Target, pyridoxamine 5'-phosphate oxidase from Actinomycetes (possibly a single domain): MADDEAKKVAELVKTIRIAMLTTTSVDGGLRSRPLATQEVEFDGDVYFIVERDSSVVADVATHPQVNVAYVDDSTWVSLSGVARAVDDTAKLAELWNTFTDAWMKGGPDDPSNLLLHVDARSAEYWDAPGAKVVQLANLVKAKVTGHRVEGDTGKVEM

Starting binder, a 63-residue minibinder: SDLKEKELALAAAMKEAKRQNKGGDPEELRQLALKEIAKIAKDKKMYDDLEKMLDQMMALMQQ

The site on the target comprises a helical stretch (Thr98, Phe99, Asp101, Ala102, Trp103), strand residues (Ile18, Pro34, Leu35, Ala36) and loop residues (Thr15, Arg17, Glu39, Met104). The binder meets it with helices 1 and 3. Helix 1 forms salt bridges to Arg17, Glu39 and Asp101, helix 3 reaches the strands, and both contact Phe99 and Trp103.

All structures and binding effects here are model predictions, not experimental findings. Each variant is compared with the reference, the best design up to that point.

## Variant 1: position 56

With tyrosine in place of the binder's Gln56, the variant is predicted to bind less strongly than the starting design. Gln56, in helix 3, rests against the target's Ile18. The variant has no reliable modelled pose, so a poor fit of the larger ring is only a possibility. Gln56 stays.

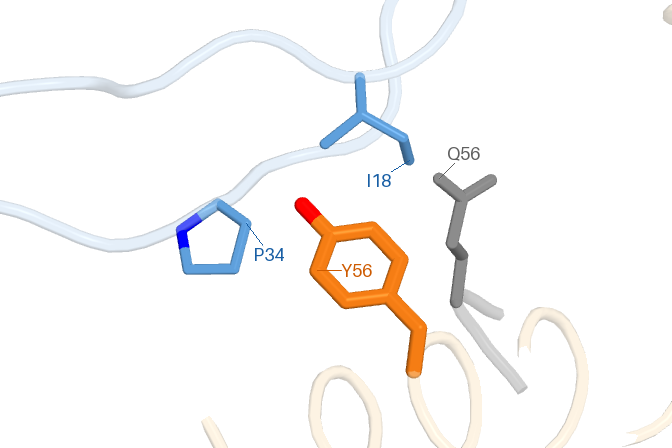
Tyrosine in place of Gln56 near the target's Ile18 and Pro34, with the old side chain gray, the new one orange and target residues blue. Only one of the repeated predictions is pictured each time, with dashes for its possible hydrogen bonds; the text goes by what most predictions agree on, which may be fewer bonds.

## Variant 2: position 11

Once leucine stands in place of the binder's Ala11, binding is expected to decrease. Ala11, in helix 1, lies against the target's Thr98 and Phe99, and the variant cannot be placed with confidence. The helices may approach too closely here to admit a larger side chain. Ala11 is kept.

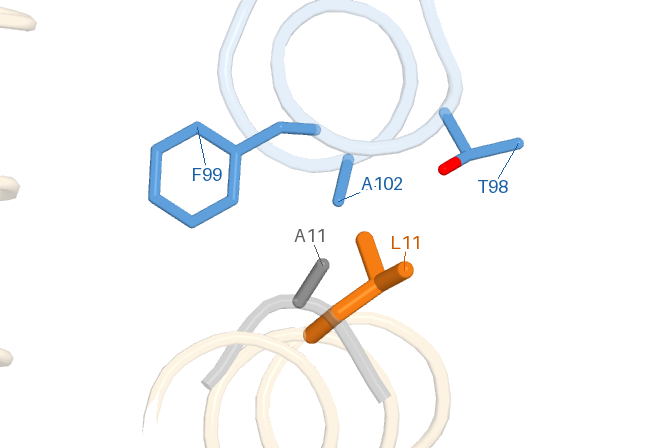
Leucine in place of Ala11, with the target's Thr98, Phe99 and Ala102.

## Variant 3: positions 60 and 63

A binder with valine in place of Leu60 and methionine in place of Gln63 is set against the reference, and its computed binding is superior. Val60, in helix 3, keeps the target's Ile18 and Pro34 and exchanges Ala36 for Leu35. The terminal residue gives up its packing and backbone hydrogen bond with the target's Pro34 and lies against Trp103 instead. The binder's Met58 also replaces Leu54 on that ring.

Both new side chains suit nonpolar surfaces, but this comparison cannot divide the credit. The pair is carried forward.

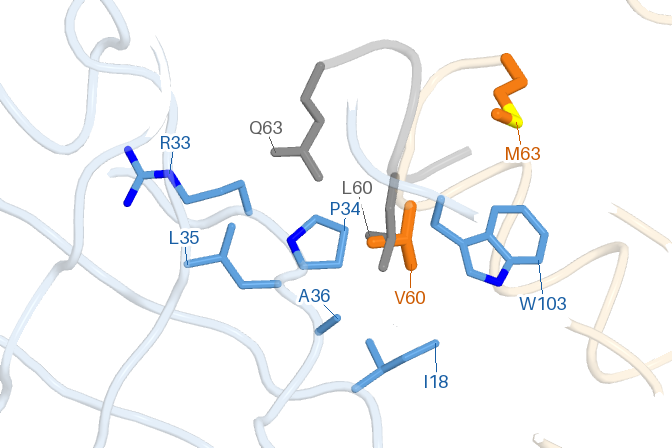
Valine in place of Leu60 and methionine in place of Gln63, with the target's Ile18, Arg33, Pro34, Leu35, Ala36 and Trp103.

## Variant 4: positions 3 and 15

Helix 1 receives alanine in place of Leu3 and arginine in place of Lys15, and predicted affinity worsens sharply. Leu3 touches the target's Thr15 and Arg17, whereas alanine makes no lasting contact. Lys15 forms a salt bridge with the target's Asp101, whereas arginine, despite its like charge, only grazes Thr98, Asp101 and Ala102. Either loss could loosen the helix, and neither mutation is retained.

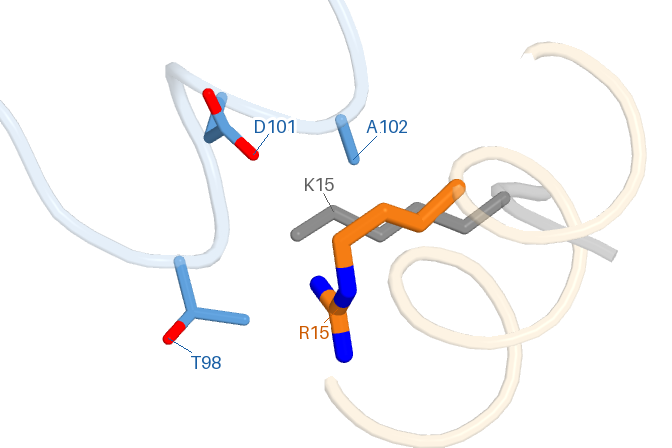
Arginine in place of Lys15, with the target's Thr98, Asp101 and Ala102.

## Variant 5: positions 4 and 11

With alanine in place of Lys4 and leucine in place of Ala11, the binder is predicted to bind far less avidly. No dependable pose emerges. Alanine cannot form Lys4's salt bridge with the target's Glu39, and Leu11 is already unfavorable alone in the starting design, so both may contribute. The reference stands.

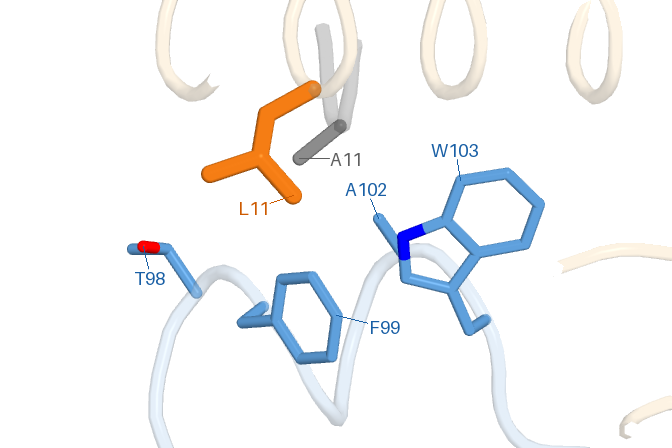
Leucine in place of Ala11, with the target's Thr98, Phe99, Ala102 and Trp103.

## Variant 6: position 57

The variant with tryptophan in place of Met57 seems, in the model, to bind more strongly than the reference. This helix 3 residue keeps the target's Ile18, Phe99 and Trp103 and now also reaches Arg17 and Ala36. The broad indole ring probably fills the space between the target's strands and helix more completely. The binder's Lys4 stops packing against Glu39 but keeps the salt bridge. Trp57 joins the reference.

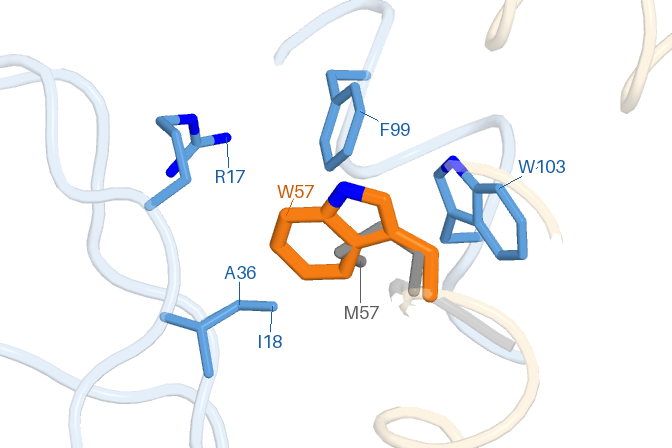
Tryptophan in place of Met57, with the target's Arg17, Ile18, Ala36, Phe99 and Trp103.

## Variant 7: position 57

When the binder carries isoleucine in place of Trp57, binding is expected to fall steeply. The model cannot settle on a pose. Short, branched isoleucine presumably cannot span the target surface from Arg17 to Trp103, suggesting that hydrophobicity without reach is insufficient. Trp57 remains.

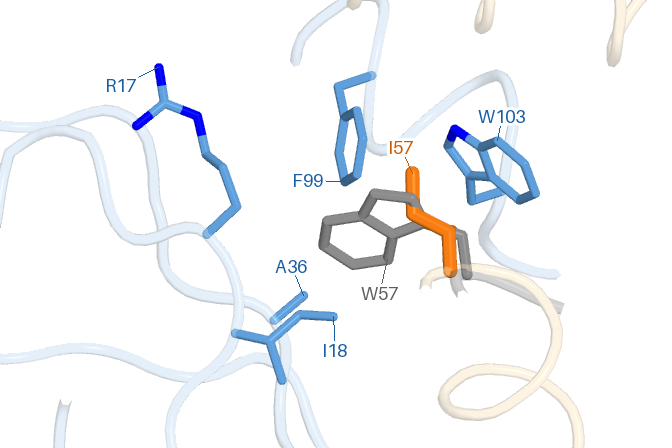
Isoleucine in place of Trp57, with the target's Arg17, Ile18, Ala36, Phe99 and Trp103.

## Variant 8: positions 4 and 61

Against the reference, a binder with glutamate in place of Lys4 and leucine in place of Met61 is far inferior in computed binding. Glu4 loses the salt bridge to the target's Glu39, which may now repel it. Leu61, in helix 3, keeps the target's Trp103 but no longer reaches Met104. The effects are not separated, and both mutations are dropped.

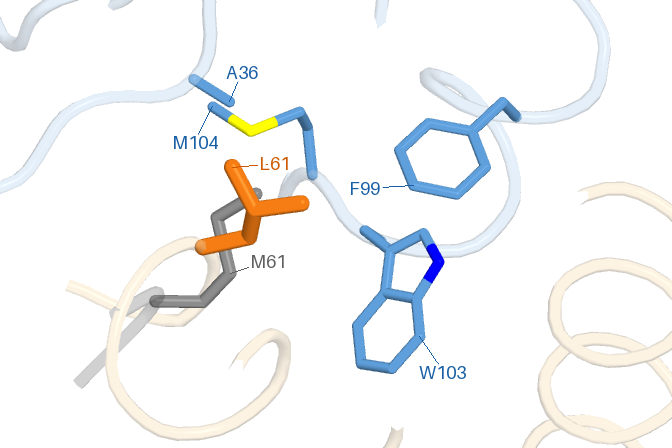
Leucine in place of Met61, with the target's Ala36, Phe99, Trp103 and Met104.

## Variant 9: positions 7 and 15

Helix 1 takes isoleucine in place of Glu7 and arginine in place of Lys15, and predicted affinity is much worse. The variant's pose is uncertain. In the reference, Glu7 lies against the target's Phe99 and forms a salt bridge with Arg17, which isoleucine cannot do. Arg15 may again fail to reproduce lysine's pairing with Asp101. Neither mutation is kept.

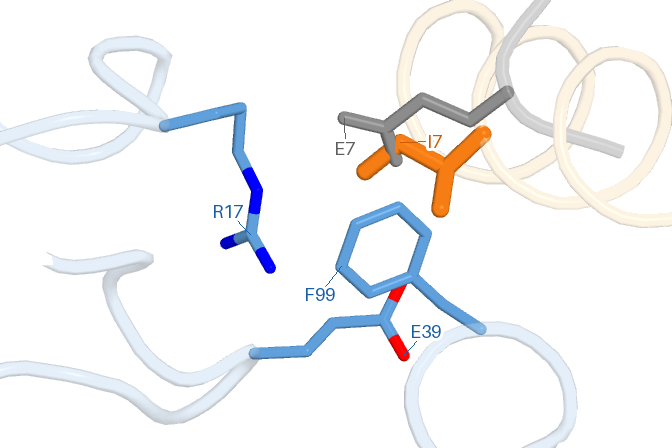
Isoleucine in place of Glu7, with the target's Arg17, Glu39 and Phe99.

## Variant 10: positions 3 and 14

With threonine in place of Leu3 and glutamate in place of Met14, the modelled binder may well bind far less avidly. It has no trustworthy pose. In the reference, these helix 1 residues touch the target's Thr15 and Trp103, respectively. A carboxylate against the tryptophan ring is plausibly costly, although the threonine may also matter. The reference is unchanged.

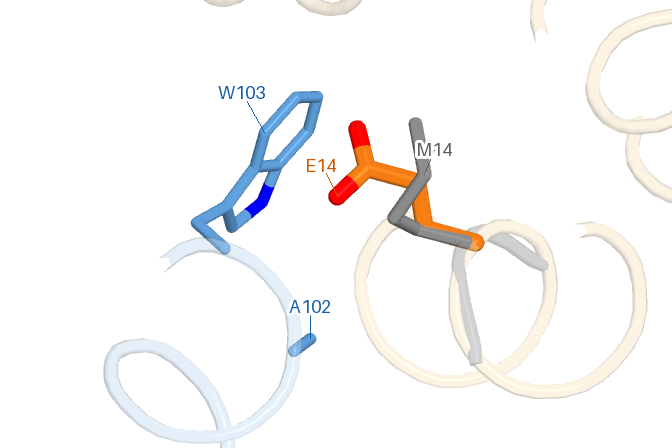
Glutamate in place of Met14, laid onto the earlier design's pose, with the target's Ala102 and Trp103.

## Variant 11: positions 10 and 60

A binder with methionine in place of Leu10 and isoleucine in place of Val60 appears, by prediction, to bind much less strongly. Position 10, in helix 1, still meets the target's Trp103, and position 60 still meets Ile18 and Pro34. The contacts do not explain the loss. Both mutations are discarded.

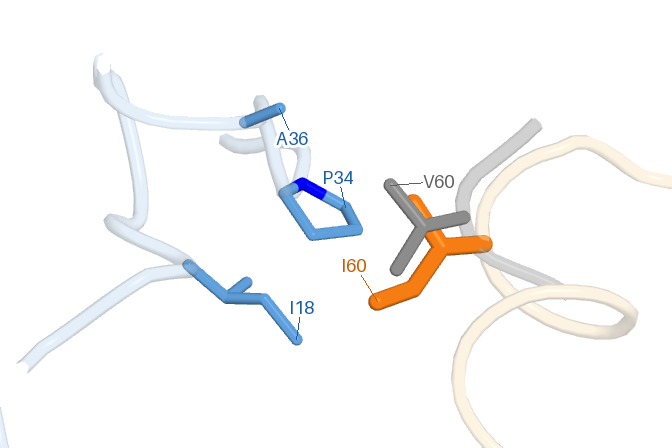
Isoleucine in place of Val60, with the target's Ile18, Pro34 and Ala36.

## Variant 12: position 61

With phenylalanine in place of the binder's Met61, binding is expected to increase. The ring retains the target's Trp103 and Met104 and adds Phe99. A rigid aromatic side chain probably complements these aromatic neighbors better than flexible methionine does. Phe61 is carried forward.

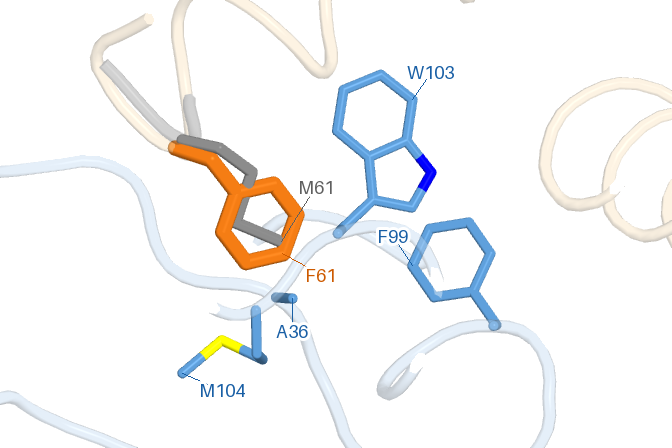
Phenylalanine in place of Met61, with the target's Ala36, Phe99, Trp103 and Met104.

## Variant 13: position 7

Compared with the reference, the variant with leucine in place of Glu7 shows inferior computed binding. Leucine preserves packing on the target's Arg17 and Phe99 but loses the salt bridge to Arg17. That attraction apparently outweighs any repulsion between Glu7 and the target's nearby Glu39, consistent with the earlier isoleucine variant. Glu7 stays.

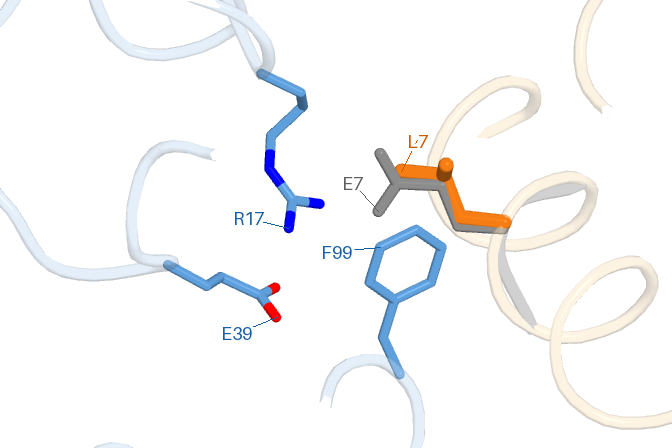
Leucine in place of Glu7, with the target's Arg17, Glu39 and Phe99.

## Variant 14: position 60

The binder receives leucine in place of Val60, restoring the starting residue, and predicted affinity worsens. Both side chains touch the target's Ile18, Pro34 and Leu35. Elsewhere, the binder's Leu3 and Gln56 gain contacts, while Leu54 leaves the target's Trp103 and Lys18 loses its hydrogen bond to that residue's backbone.

The larger side chain may shift how the binder sits, which would also fit the variant containing Ile60. This comparison isolates a preference for valine, which is retained.

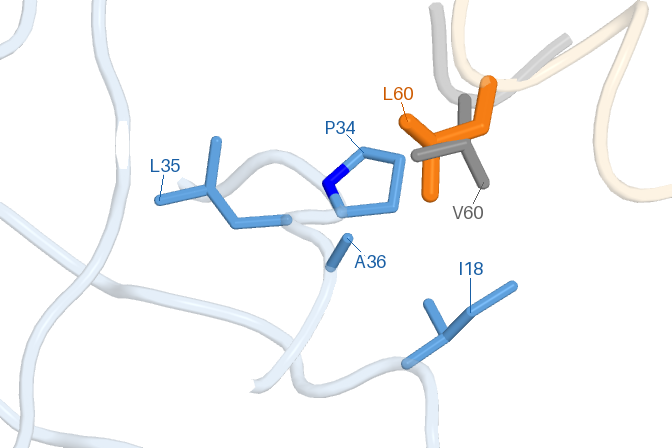
Leucine in place of Val60, with the target's Ile18, Pro34, Leu35 and Ala36.

## Variant 15: position 52

With glutamate in place of Lys52, the binder is predicted to bind about as avidly as before. Neither side chain at this helix 3 position makes a steady contact with the target, which probably explains why charge reversal matters so little. The reference keeps Lys52.

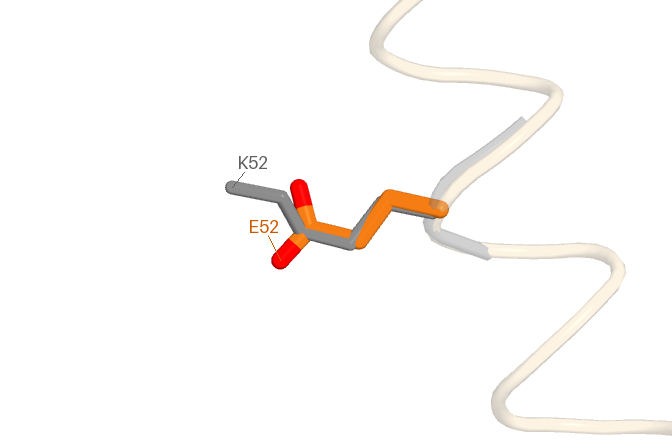
Glutamate in place of Lys52, with no target residue close enough to be drawn.

## Variant 16: positions 8 and 11

The variant with arginine in place of Leu8 and asparagine in place of Ala11 seems to bind less strongly in the model. Both helix 1 positions lose contact with the target's Thr98. Arg8 finds no stable partner, while Asn11 meets Phe99 and Ala102 and hydrogen-bonds to Trp103. The binder's Glu7 loses Phe99, and Lys18 and Leu54 lose Trp103.

A larger residue at position 11 may displace the helix, as suspected for leucine, but Arg8 could share responsibility. Neither mutation is adopted.

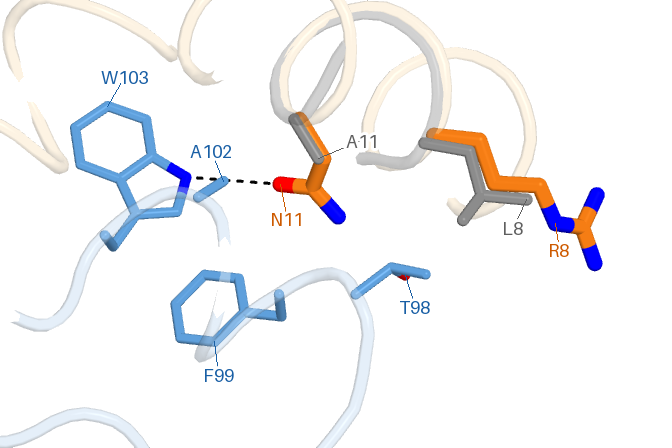
Asparagine in place of Ala11 and arginine in place of Leu8, with the target's Thr98, Phe99, Ala102 and Trp103.

## The final design

The best design overall is variant 12, which carries Trp57, Val60, Phe61 and Met63. Its modelled interface is confident, and its predicted binding is far better than that of the starting design.

Final binder: SDLKEKELALAAAMKEAKRQNKGGDPEELRQLALKEIAKIAKDKKMYDDLEKMLDQWMAVFQM

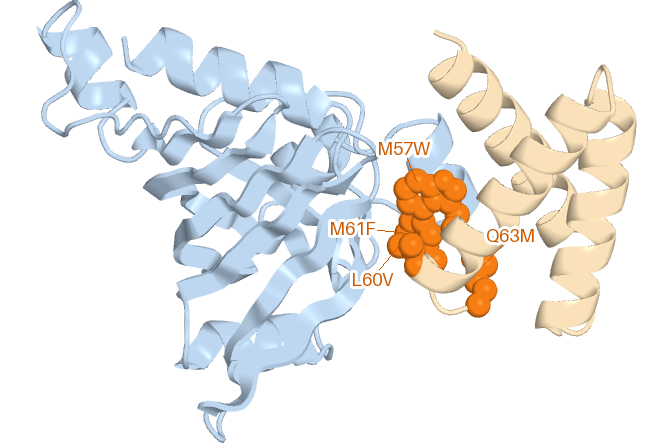
The whole final complex, with the target pale blue, the binder pale orange and side chains that differ from the start as orange spheres.

## What the target favors

The predictions favor large aromatic side chains on binder helix 3: tryptophan at 57, bridging the target's strands and helix, and phenylalanine at 61, against Phe99, Trp103 and Met104. Position 60 does best with compact valine beside Ile18 and Pro34. The binder's Leu10, Met14, Leu54, Met58 and Met63 complete a nonpolar surround for the target's Trp103, although none is tested alone.

On helix 1, the predictions favor small alanine at 11 and glutamate at 7, paired with the target's Arg17. They also support, through combined mutations only, keeping Lys4 and Lys15 opposite the target's Glu39 and Asp101. Position 52 tolerates charge reversal.

The changes to avoid are added bulk at 11, 56 or 60, a short branched residue at 57, and loss of the salt bridge at 7. With less certainty, the predictions also disfavor a small or polar residue at 3, an acid at 4 or 14, and arginine at 8 or 15.